# A minibinder against a Woesearchaeota exosome protein

The target is an exosome protein from the archaeon Candidatus Woesearchaeota, or possibly one domain of it. Its binding site is a surface of strands, bordered by loops and a stretch of helix.

Target sequence: MTKKKLANKVWVSVFAEEADNPEGVESCLRSFLPENIKEEEIRLEKRTAKGFNDTPIHVFELELEKDRQINPFLEKLSSMLTSQQKELLLRQADNRLDEDLKFFMRLDKAKLLKEGKAWITDSGDCFHIKVSLAVFPKKTEGAIKLLNDIFGLNHVEA

Starting 86-residue minibinder: MKELVKKIIEAVKGDESLSQEQKQKAVSLLRRGLELAEIIEEMSGGYPAKDKKEIYSKAAVKVMDELGDKGKEAQRLARELKAAAQ

The predicted pose of the binder on its target:
């Protein structure tokens, strides 16, 4: 039986300066995927931008387009968050959705890299997560219902 | 704030008191700010807005440092950008 389709695409993006250990940041991004995903199936984009002090800023972006990548990612993400953090995301749902019903959230960079801990932040020193929700028809109520499927308690009806 | 950055660029380009080197560096700093702000918009959809504000504030400070005591109109606009970014 096929799991419910939650999203059409997920992006996980992060800036890494040399002090952030860019190889470790890249490894962290790759760790969101289950081990059975082959290296050649992983879409990780790398760019370099120039900071204001002429230092390079690495920009990494992991793109998930297939359900067998997306669903385990969302499940892992939800399992790493506390109930209080998930309640926060759901309370803020209207403010985290754009007009295309993409959902946005941020995880503290240092806590994830050093402790393996998912911690919601408003800081720009973060992993950016963008989710194109698989809502049809494109209405905010449906998007919020999908977010409840991802982050809600198993016993709670939307 | 994006429009204000563009105004600063035009003020820098048109200021005869600035050396070519100052103009090139100031414009480069402002264009880096625009690029970084665009990347953040792509990643975050503008939520929350403070990251773009921080980028523009840093660009404003760097431009003011580059111009020193010259480029009065560009400096005035950069101070306006910094204030708007807070």
């Amino acid at each position: 039986m096929t799991k419910k389709k939650l999203a059409n695409k997920v992006w996980v993006s992060v800036f890494a300066e040399e002090a952030d250990n860019p190889e470790g940041v890249e490894s962290c991004l790759r760790s969101f995927l289950p081990e059975n995903i082959k290296e050649e199936e992983i879409r990780l984009e790398k760019r370099t931008a120039k900071g204001f002090n002429d230092t390079p800023i690495h920009v990494f972006e992991l793109e998930l387009e297939k359900d067998r990548q997306i669903n385990p990612f969302l499940e892992k993400l939800s399992s790493m968050l506390t109930s209080q953090q998930k309640e926060l995301l759901l309370r803020q749902a209207d403010n985290r959705l754009d007009e295309d019903l993409k959902f946005f959230m941020r995880l503290d960079k240092a806590k994830l890299l050093k402790e393996g801990k998912a911690w919601i932040t408003d800081s720009g020193d973060c992993f950016h997560i963008k989710v194109s929700l698989a809502v049809f028809p494109k209405k905010t109520e449906g998007a919020i219902k999908l977010l409840n499927d991802i982050f809600g308690l198993n016993h709670v009806e939307a | 704030m994006k429009e204000l950055v563009k105004k600063i660029i035009e003020a820098v380009k048109g200021d005869e008191s600035l050396s070519q080197e100052q103009k090139q560096k100031a414009v480069s700093l402002l264009r880096r700010g625009l690029e970084l702000a665009e990347i953040i918009e792509e990643m975050s959809g503008g939520y929350p807005a403070k990251d773009k504000k921080e980028i523009y504030s840093k660009a404003a400070v760097k431009v003011m440092d580059e111009l020193g005591d010259k480029g009065k109109e560009a400096q005035r606009l950069a101070r306006e950008l910094k204030a708007a970014a807070q």

Nothing here has been assayed; all structures and effects on binding are computed.

At the start, Ile39, Ile40 and Met43 of binder helix 2 rest on the target's strands around Phe15. Binder Leu29 and Leu36, together with Ile55, Lys58, Ala59 and Lys62 of helix 3, surround Phe52 on a target loop. Around the turn between these helices, binder Tyr47, Pro48 and Asp51 meet a patch that includes target Arg96, Arg106 and Asp122. Each step applies a few swaps to the working design, the best one so far, and is compared with it.

Step 1. The model says S44P with K58V greatly weakens the interface. Binder Ser44, at the end of helix 2, lies lightly against target Phe104, Arg106 and His128, while binder Lys58 rests on target Phe52. The variant cannot be placed reliably. Proline may strain the helix end and valine may be too short to reach, but these effects are not separated.

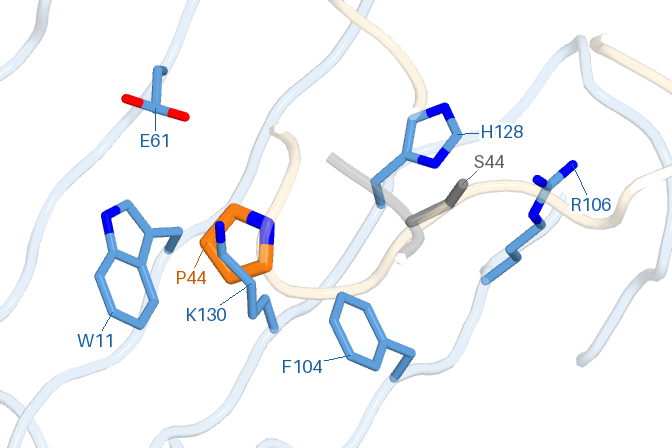
S44P overlaid on the earlier pose, with the old side chain gray, the new one orange and target residues, including Phe104, Arg106 and His128, blue. Throughout, dashed lines are the polar contacts of just the one model drawn; a bond that most other predictions lack is treated as absent in the text.

Step 2. As for S19T, S44P and Y47R, the binder is predicted to end up binding far worse. Binder Ser19 has no lasting target contact, but loop residue Tyr47 lies against target Asn95 and Arg96. No dependable pose emerges. An arginine at 47 would plausibly be repelled by target Arg96 and Arg106.

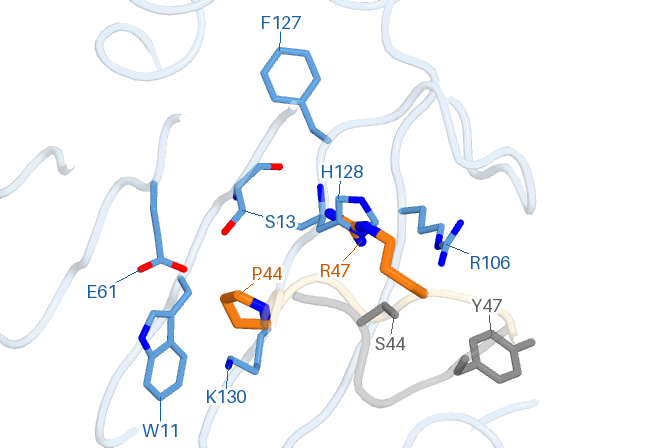
Y47R and S44P overlaid on the earlier pose, with target Arg106, His128 and Lys130.

Step 3. Where A37V and I55E are made, predicted affinity slips. Binder position 37, in helix 2, has no steady contact in either form. Glu55 only grazes target Phe52, which Ile55 packed against, and binder Leu36 loses target Phe52 and Ile57. A carboxylate probably suits this hydrophobic cluster poorly, and new hydrogen bonds from binder Ser44 and Tyr47 evidently do not compensate.

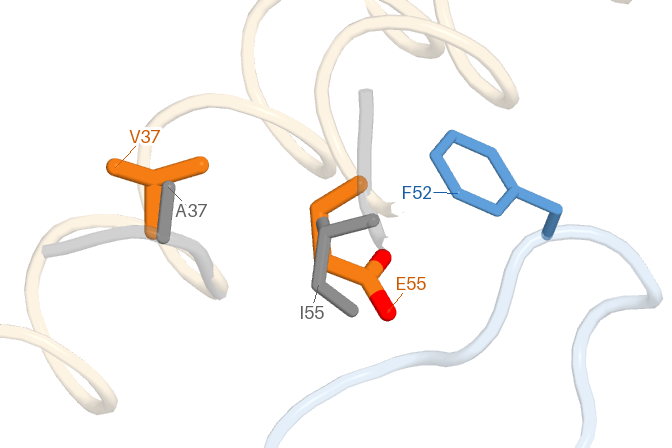
I55E and A37V, with target Phe52.

Step 4. When L36I and I55F enter the working design, modelled binding is much weakened. Binder residue 36 trades target Phe52 and Ile57 for Phe15, while the new Phe55 still touches target Phe52. Altered branching and a bulky ring may disturb the fit around that loop, though the contacts do not fully explain so large a loss.

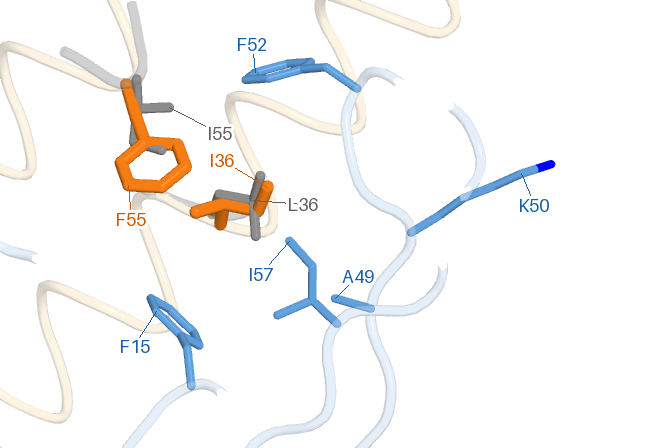
L36I and I55F, with target Phe15, Phe52 and Ile57.

Step 5. Y47W with A59F counts as a heavy loser for predicted binding. Binder Tyr47 starts against target Asn95 and Arg96, and Ala59 against target Phe52; the variant has no trustworthy placement. Since even alanine reaches that ring from position 59, there may be no room for phenylalanine.

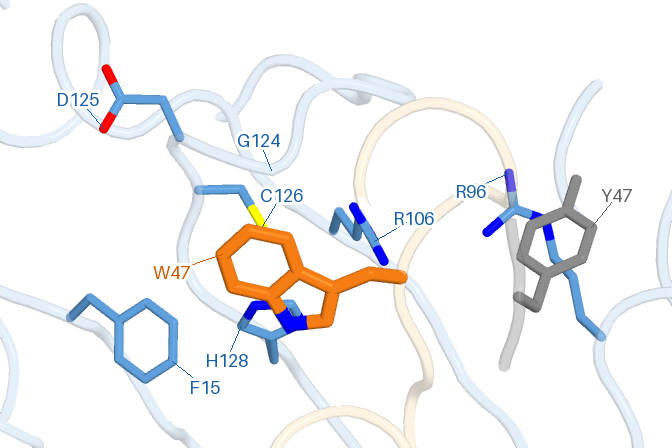
Y47W overlaid on the earlier pose, with target Arg96, Arg106 and His128.

Step 6. The model says S44P with P48L weakens the interface. At the start of binder helix 3, Leu48 meets target Phe104, whereas Pro48 met Arg106 and Asp122. Binder Pro44 forms a backbone hydrogen bond to target Lys130. The whole binder shifts, losing the salt bridge from its Lys25 to target Asp54 and the packing of its Leu36 on target Ile57, which may outweigh the new contacts.

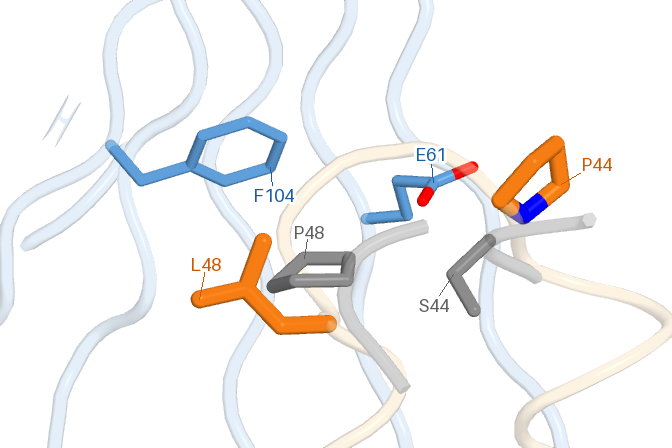
P48L and S44P with target Glu61 and Phe104, the old binder overlaid on the new pose.

Step 7. With R32E, M43K and Y47L, the binder is expected to bind far worse. Binder Arg32 normally pairs with target Asp54, Met43 nestles among target Ser13, Phe15 and His128, and Tyr47 leans on the target's helix. The new pose is uncertain. Facing an acid with another acid and putting a charge in methionine's place could each be costly, so the leucine cannot be judged.

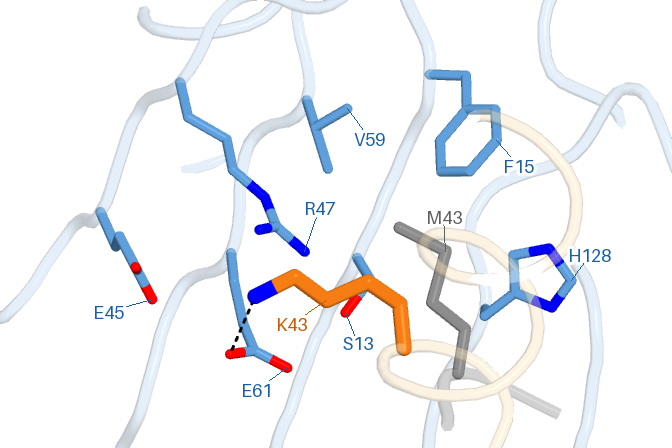
M43K, with target Ser13, Phe15 and His128.

Step 8. Where P48Y and I55M are made, predicted affinity climbs. Binder Tyr48 keeps proline's contacts with target Arg106 and Asp122, extends to Phe104 and Met105, and hydrogen-bonds to Arg96. Binder Ser44 gains hydrogen bonds to target Arg106 and His128. Met55 only brushes target Phe52, so the broad tyrosine ring seems the likelier source of the gain, although neither swap is tested alone. Both are carried into the working design.

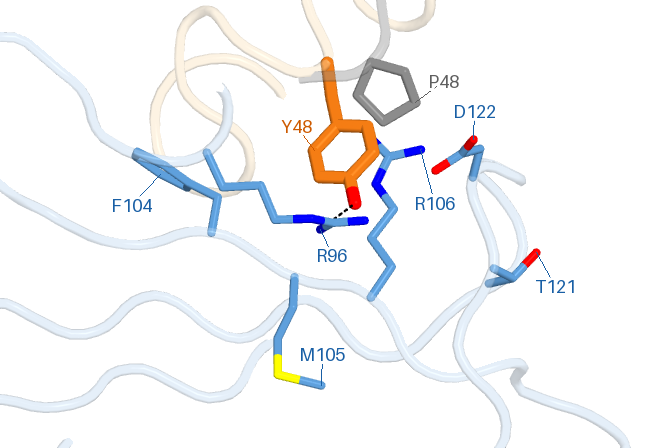
P48Y, with target Arg96, Phe104, Met105, Arg106 and Asp122.

Step 9. When M43P, Y47W and Y48L are introduced, computed binding is sharply weakened. The swaps replace binder Met43, which sits on target Phe15, and both tyrosines beside target Arg96, and the model settles on no clear pose. Proline lacks the backbone hydrogen a helix uses and may distort helix 2, but its share of the loss is unknown.

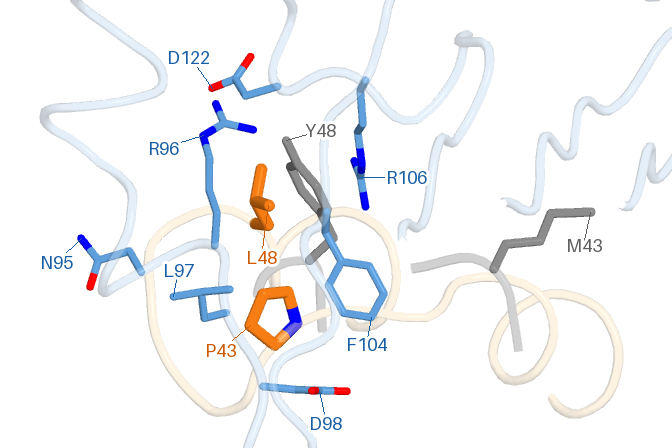
Y48L and M43P, with target Arg96, Phe104 and Arg106.

Step 10. S44P with Y48L is a predicted loser by a wide margin. Binder Pro44 gives up serine's hydrogen bonds to target Arg106 and His128 and contacts Trp11, Glu61 and Lys130 instead. Of the tyrosine's partners, Leu48 retains only target Arg106. As in step 6, the binder moves and its Lys25 parts from target Asp54, suggesting that proline at 44 disturbs how helix 2 seats.

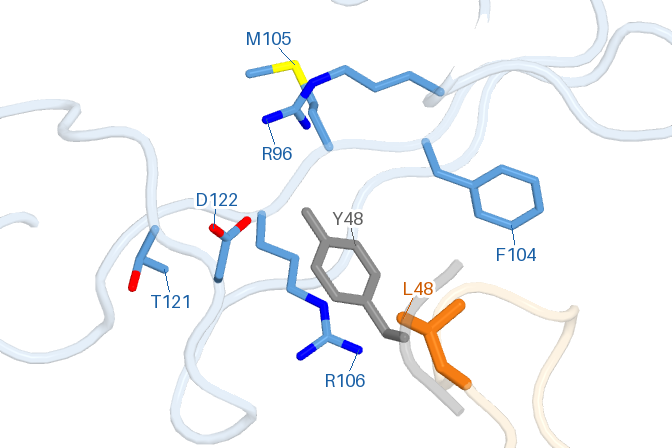
Y48L, with target Arg96, Phe104, Arg106 and Asp122.

Step 11. The model says R32K, E35R and M43N, all in binder helix 2, severely weaken the interface. Glu35 has only a glancing contact with target Ala49, and the variant's own contacts are unresolved. Lysine may fail to link target Gly51 and Asp54 as arginine does, and short, polar asparagine is probably a poor substitute for methionine against target Phe15.

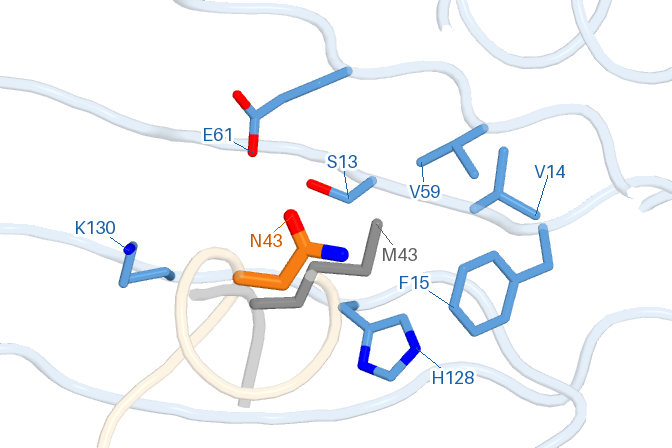
M43N overlaid on the earlier pose, with target Ser13, Phe15 and His128.

Step 12. As for Y47W with Y48L, the binder ends up far worse in predicted binding. Binder Trp47 keeps target Asn95 and Arg96 and adds Phe104. Leu48 holds target Arg106 but loses the hydrogen bond to Arg96 and the packing on Phe104, Met105 and Asp122. In this setting, the larger ring at 47 apparently cannot replace what Tyr48 supplies.

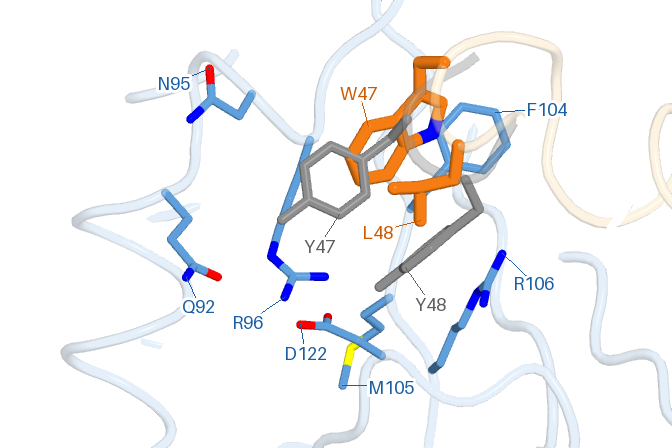
Y48L and Y47W, with target Asn95, Arg96, Phe104 and Arg106.

Step 13. Where R32Y and Y47D are made, modelled affinity falls steeply. No reliable pose is found, so the reasons are inferred. Tyrosine at binder position 32 cannot form arginine's salt bridge to target Asp54, and aspartate at 47 offers little surface to lay against target Asn95 and Arg96.

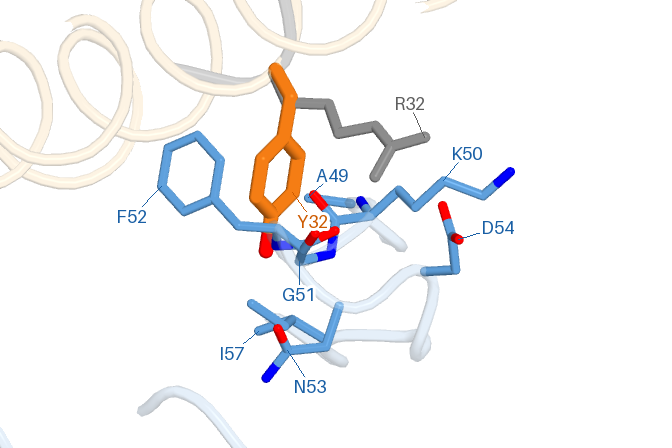
R32Y overlaid on the earlier pose, with target Lys50, Gly51 and Asp54.

Step 14. When D51I and A59F are introduced into binder helix 3, predicted binding is greatly weakened. Isoleucine removes the charge that pairs Asp51 with target Arg106, and Phe59 may crowd target Phe52 where alanine fitted, as suspected in step 5. The variant's placement is too doubtful to confirm either idea.

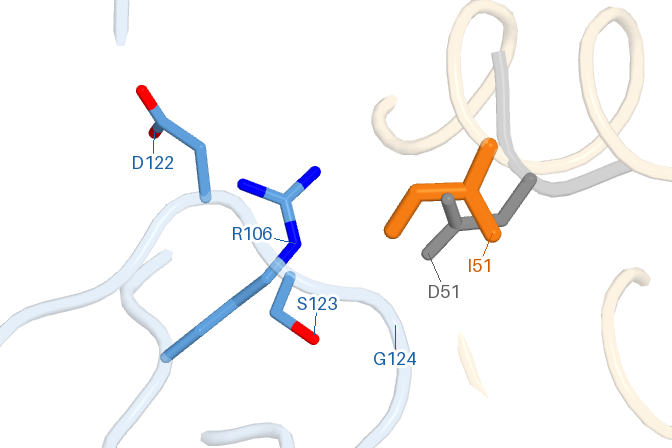
D51I, with target Arg106, Asp122 and Gly124.

Step 15. R32Q with Y48A rates as a loser for computed binding. Binder Gln32 stays against target Lys50 but offers Asp54 a hydrogen bond in place of a salt bridge. Ala48 scarcely reaches target Arg106. Binder Tyr47 now hydrogen-bonds to target Arg96 and covers Phe104 and Arg106, which may partly offset the missing ring.

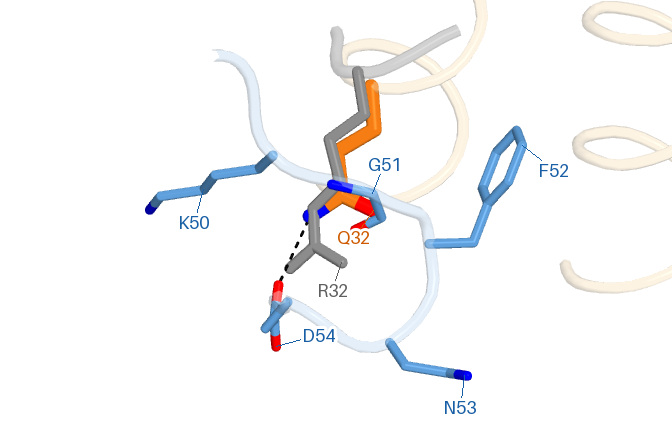
R32Q, with target Lys50, Phe52 and Asp54.

Step 16. The model says G46P, Y47L and M55I strengthen the interface. In the binder's loop, Gly46 had no lasting contact, whereas Pro46 rests on target Arg96 and Phe104. Leu47 leaves the target's helix for Phe104 and makes a backbone hydrogen bond to Arg106, and the restored Ile55 again packs against target Phe52. Binder Tyr48 loses target Arg96, Phe104 and Met105. A stiffer loop, better packing at 55, or both may account for the gain. All three swaps join the working design.

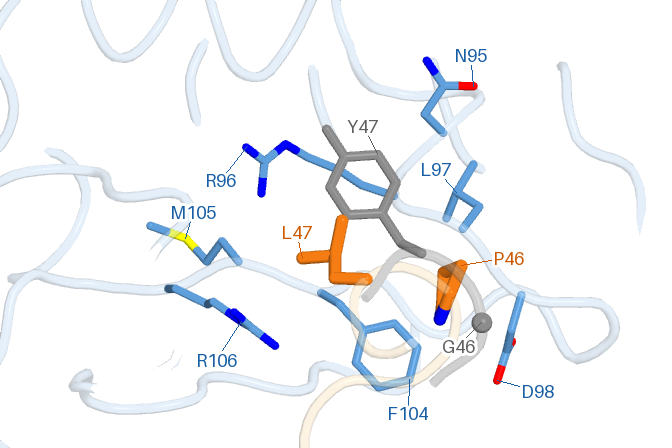
Y47L and G46P, with target Arg96, Phe104 and Arg106.

Step 17. With L36E and G45I, the binder is predicted to bind much worse. Binder Leu36 lies against target Phe52 and Ile57, a hydrophobic spot likely to reject glutamate. Loop residue Gly45 hardly meets target Phe104, but it may permit a turn that isoleucine cannot adopt. The model gives no firm pose for the variant.

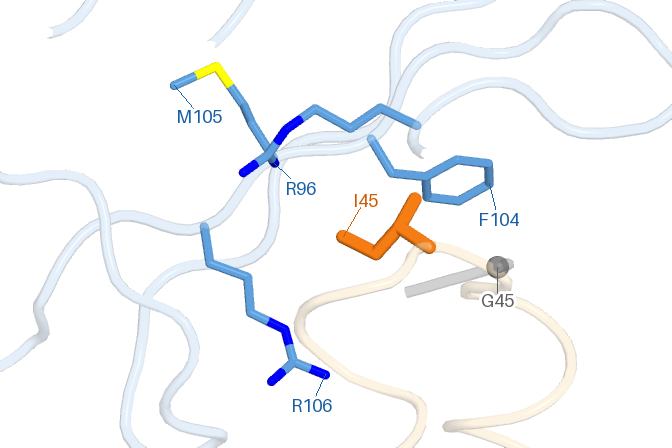
G45I overlaid on the earlier pose, with target Arg96, Phe104 and Arg106.

Step 18. Where L47W and Y48L are made, predicted affinity rises. Binder Trp47 keeps leucine's contact with target Phe104, spreads over Arg96, Met105, Arg106 and Asp122, and hydrogen-bonds to Asp122. Leu48 makes no steady contact, but Tyr48 was by now only skimming target Arg106. Binder Glu42 gains a salt bridge to target Lys130, and Ser44 exchanges its earlier hydrogen bonds for a backbone one to target Arg106. Tryptophan appears to take over the patch that Tyr48 once covered. Both swaps are kept.

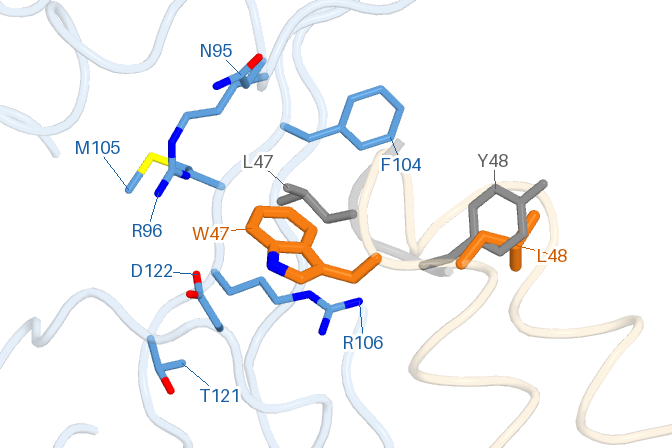
L47W and Y48L, with target Arg96, Phe104, Met105, Arg106 and Asp122.

The design from step 18 is the best overall and is predicted to bind far better than the start, with a confidently modelled interface. Its net changes are G46P, Y47W and P48L.

Final sequence: MKELVKKIIEAVKGDESLSQEQKQKAVSLLRRGLELAEIIEEMSGPWLAKDKKEIYSKAAVKVMDELGDKGKEAQRLARELKAAAQ

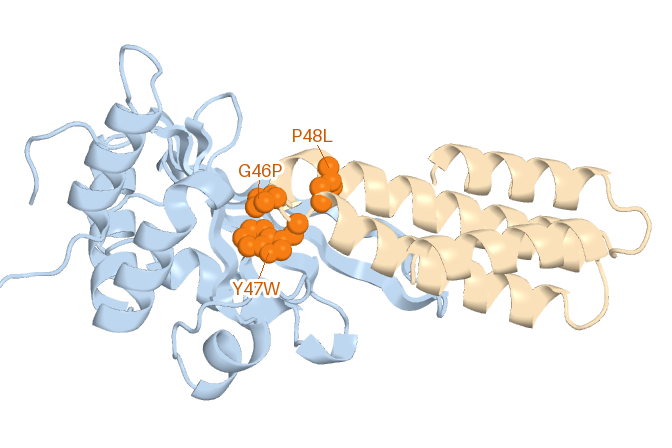
The final complex, with the target pale blue, the binder pale orange and side chains that differ from the start as orange spheres.

The predictions favor a binder that lays a large aromatic side chain across target Arg96, Phe104, Met105, Arg106 and Asp122, ideally one that can also hydrogen-bond. Either binder Tyr48 or Trp47 can fill this role, depending on context. Trp47 with Leu48 fares badly in step 12 and well in step 18, and those variants differ only at positions 46 and 55. Neighboring Pro46 plausibly positions the tryptophan, though a contribution from Ile55 cannot be excluded.

Elsewhere, the favored designs keep hydrophobic binder residues at 39, 40 and 43 over target Phe15, and surround target Phe52 with binder Leu29, Leu36, isoleucine or methionine at 55, and a small Ala59. They also keep complementary charges: binder Lys25 and Arg32 for target Asp54, binder Asp51 for target Arg106, and binder Glu42 near target Lys130.

Because every step combines swaps, the cautions are inferences. The predictions argue against proline at binder positions 43 or 44, charged or polar residues at 36, 43 or 55, added bulk at 45 or 59, and the replacement of Arg32 or Asp51.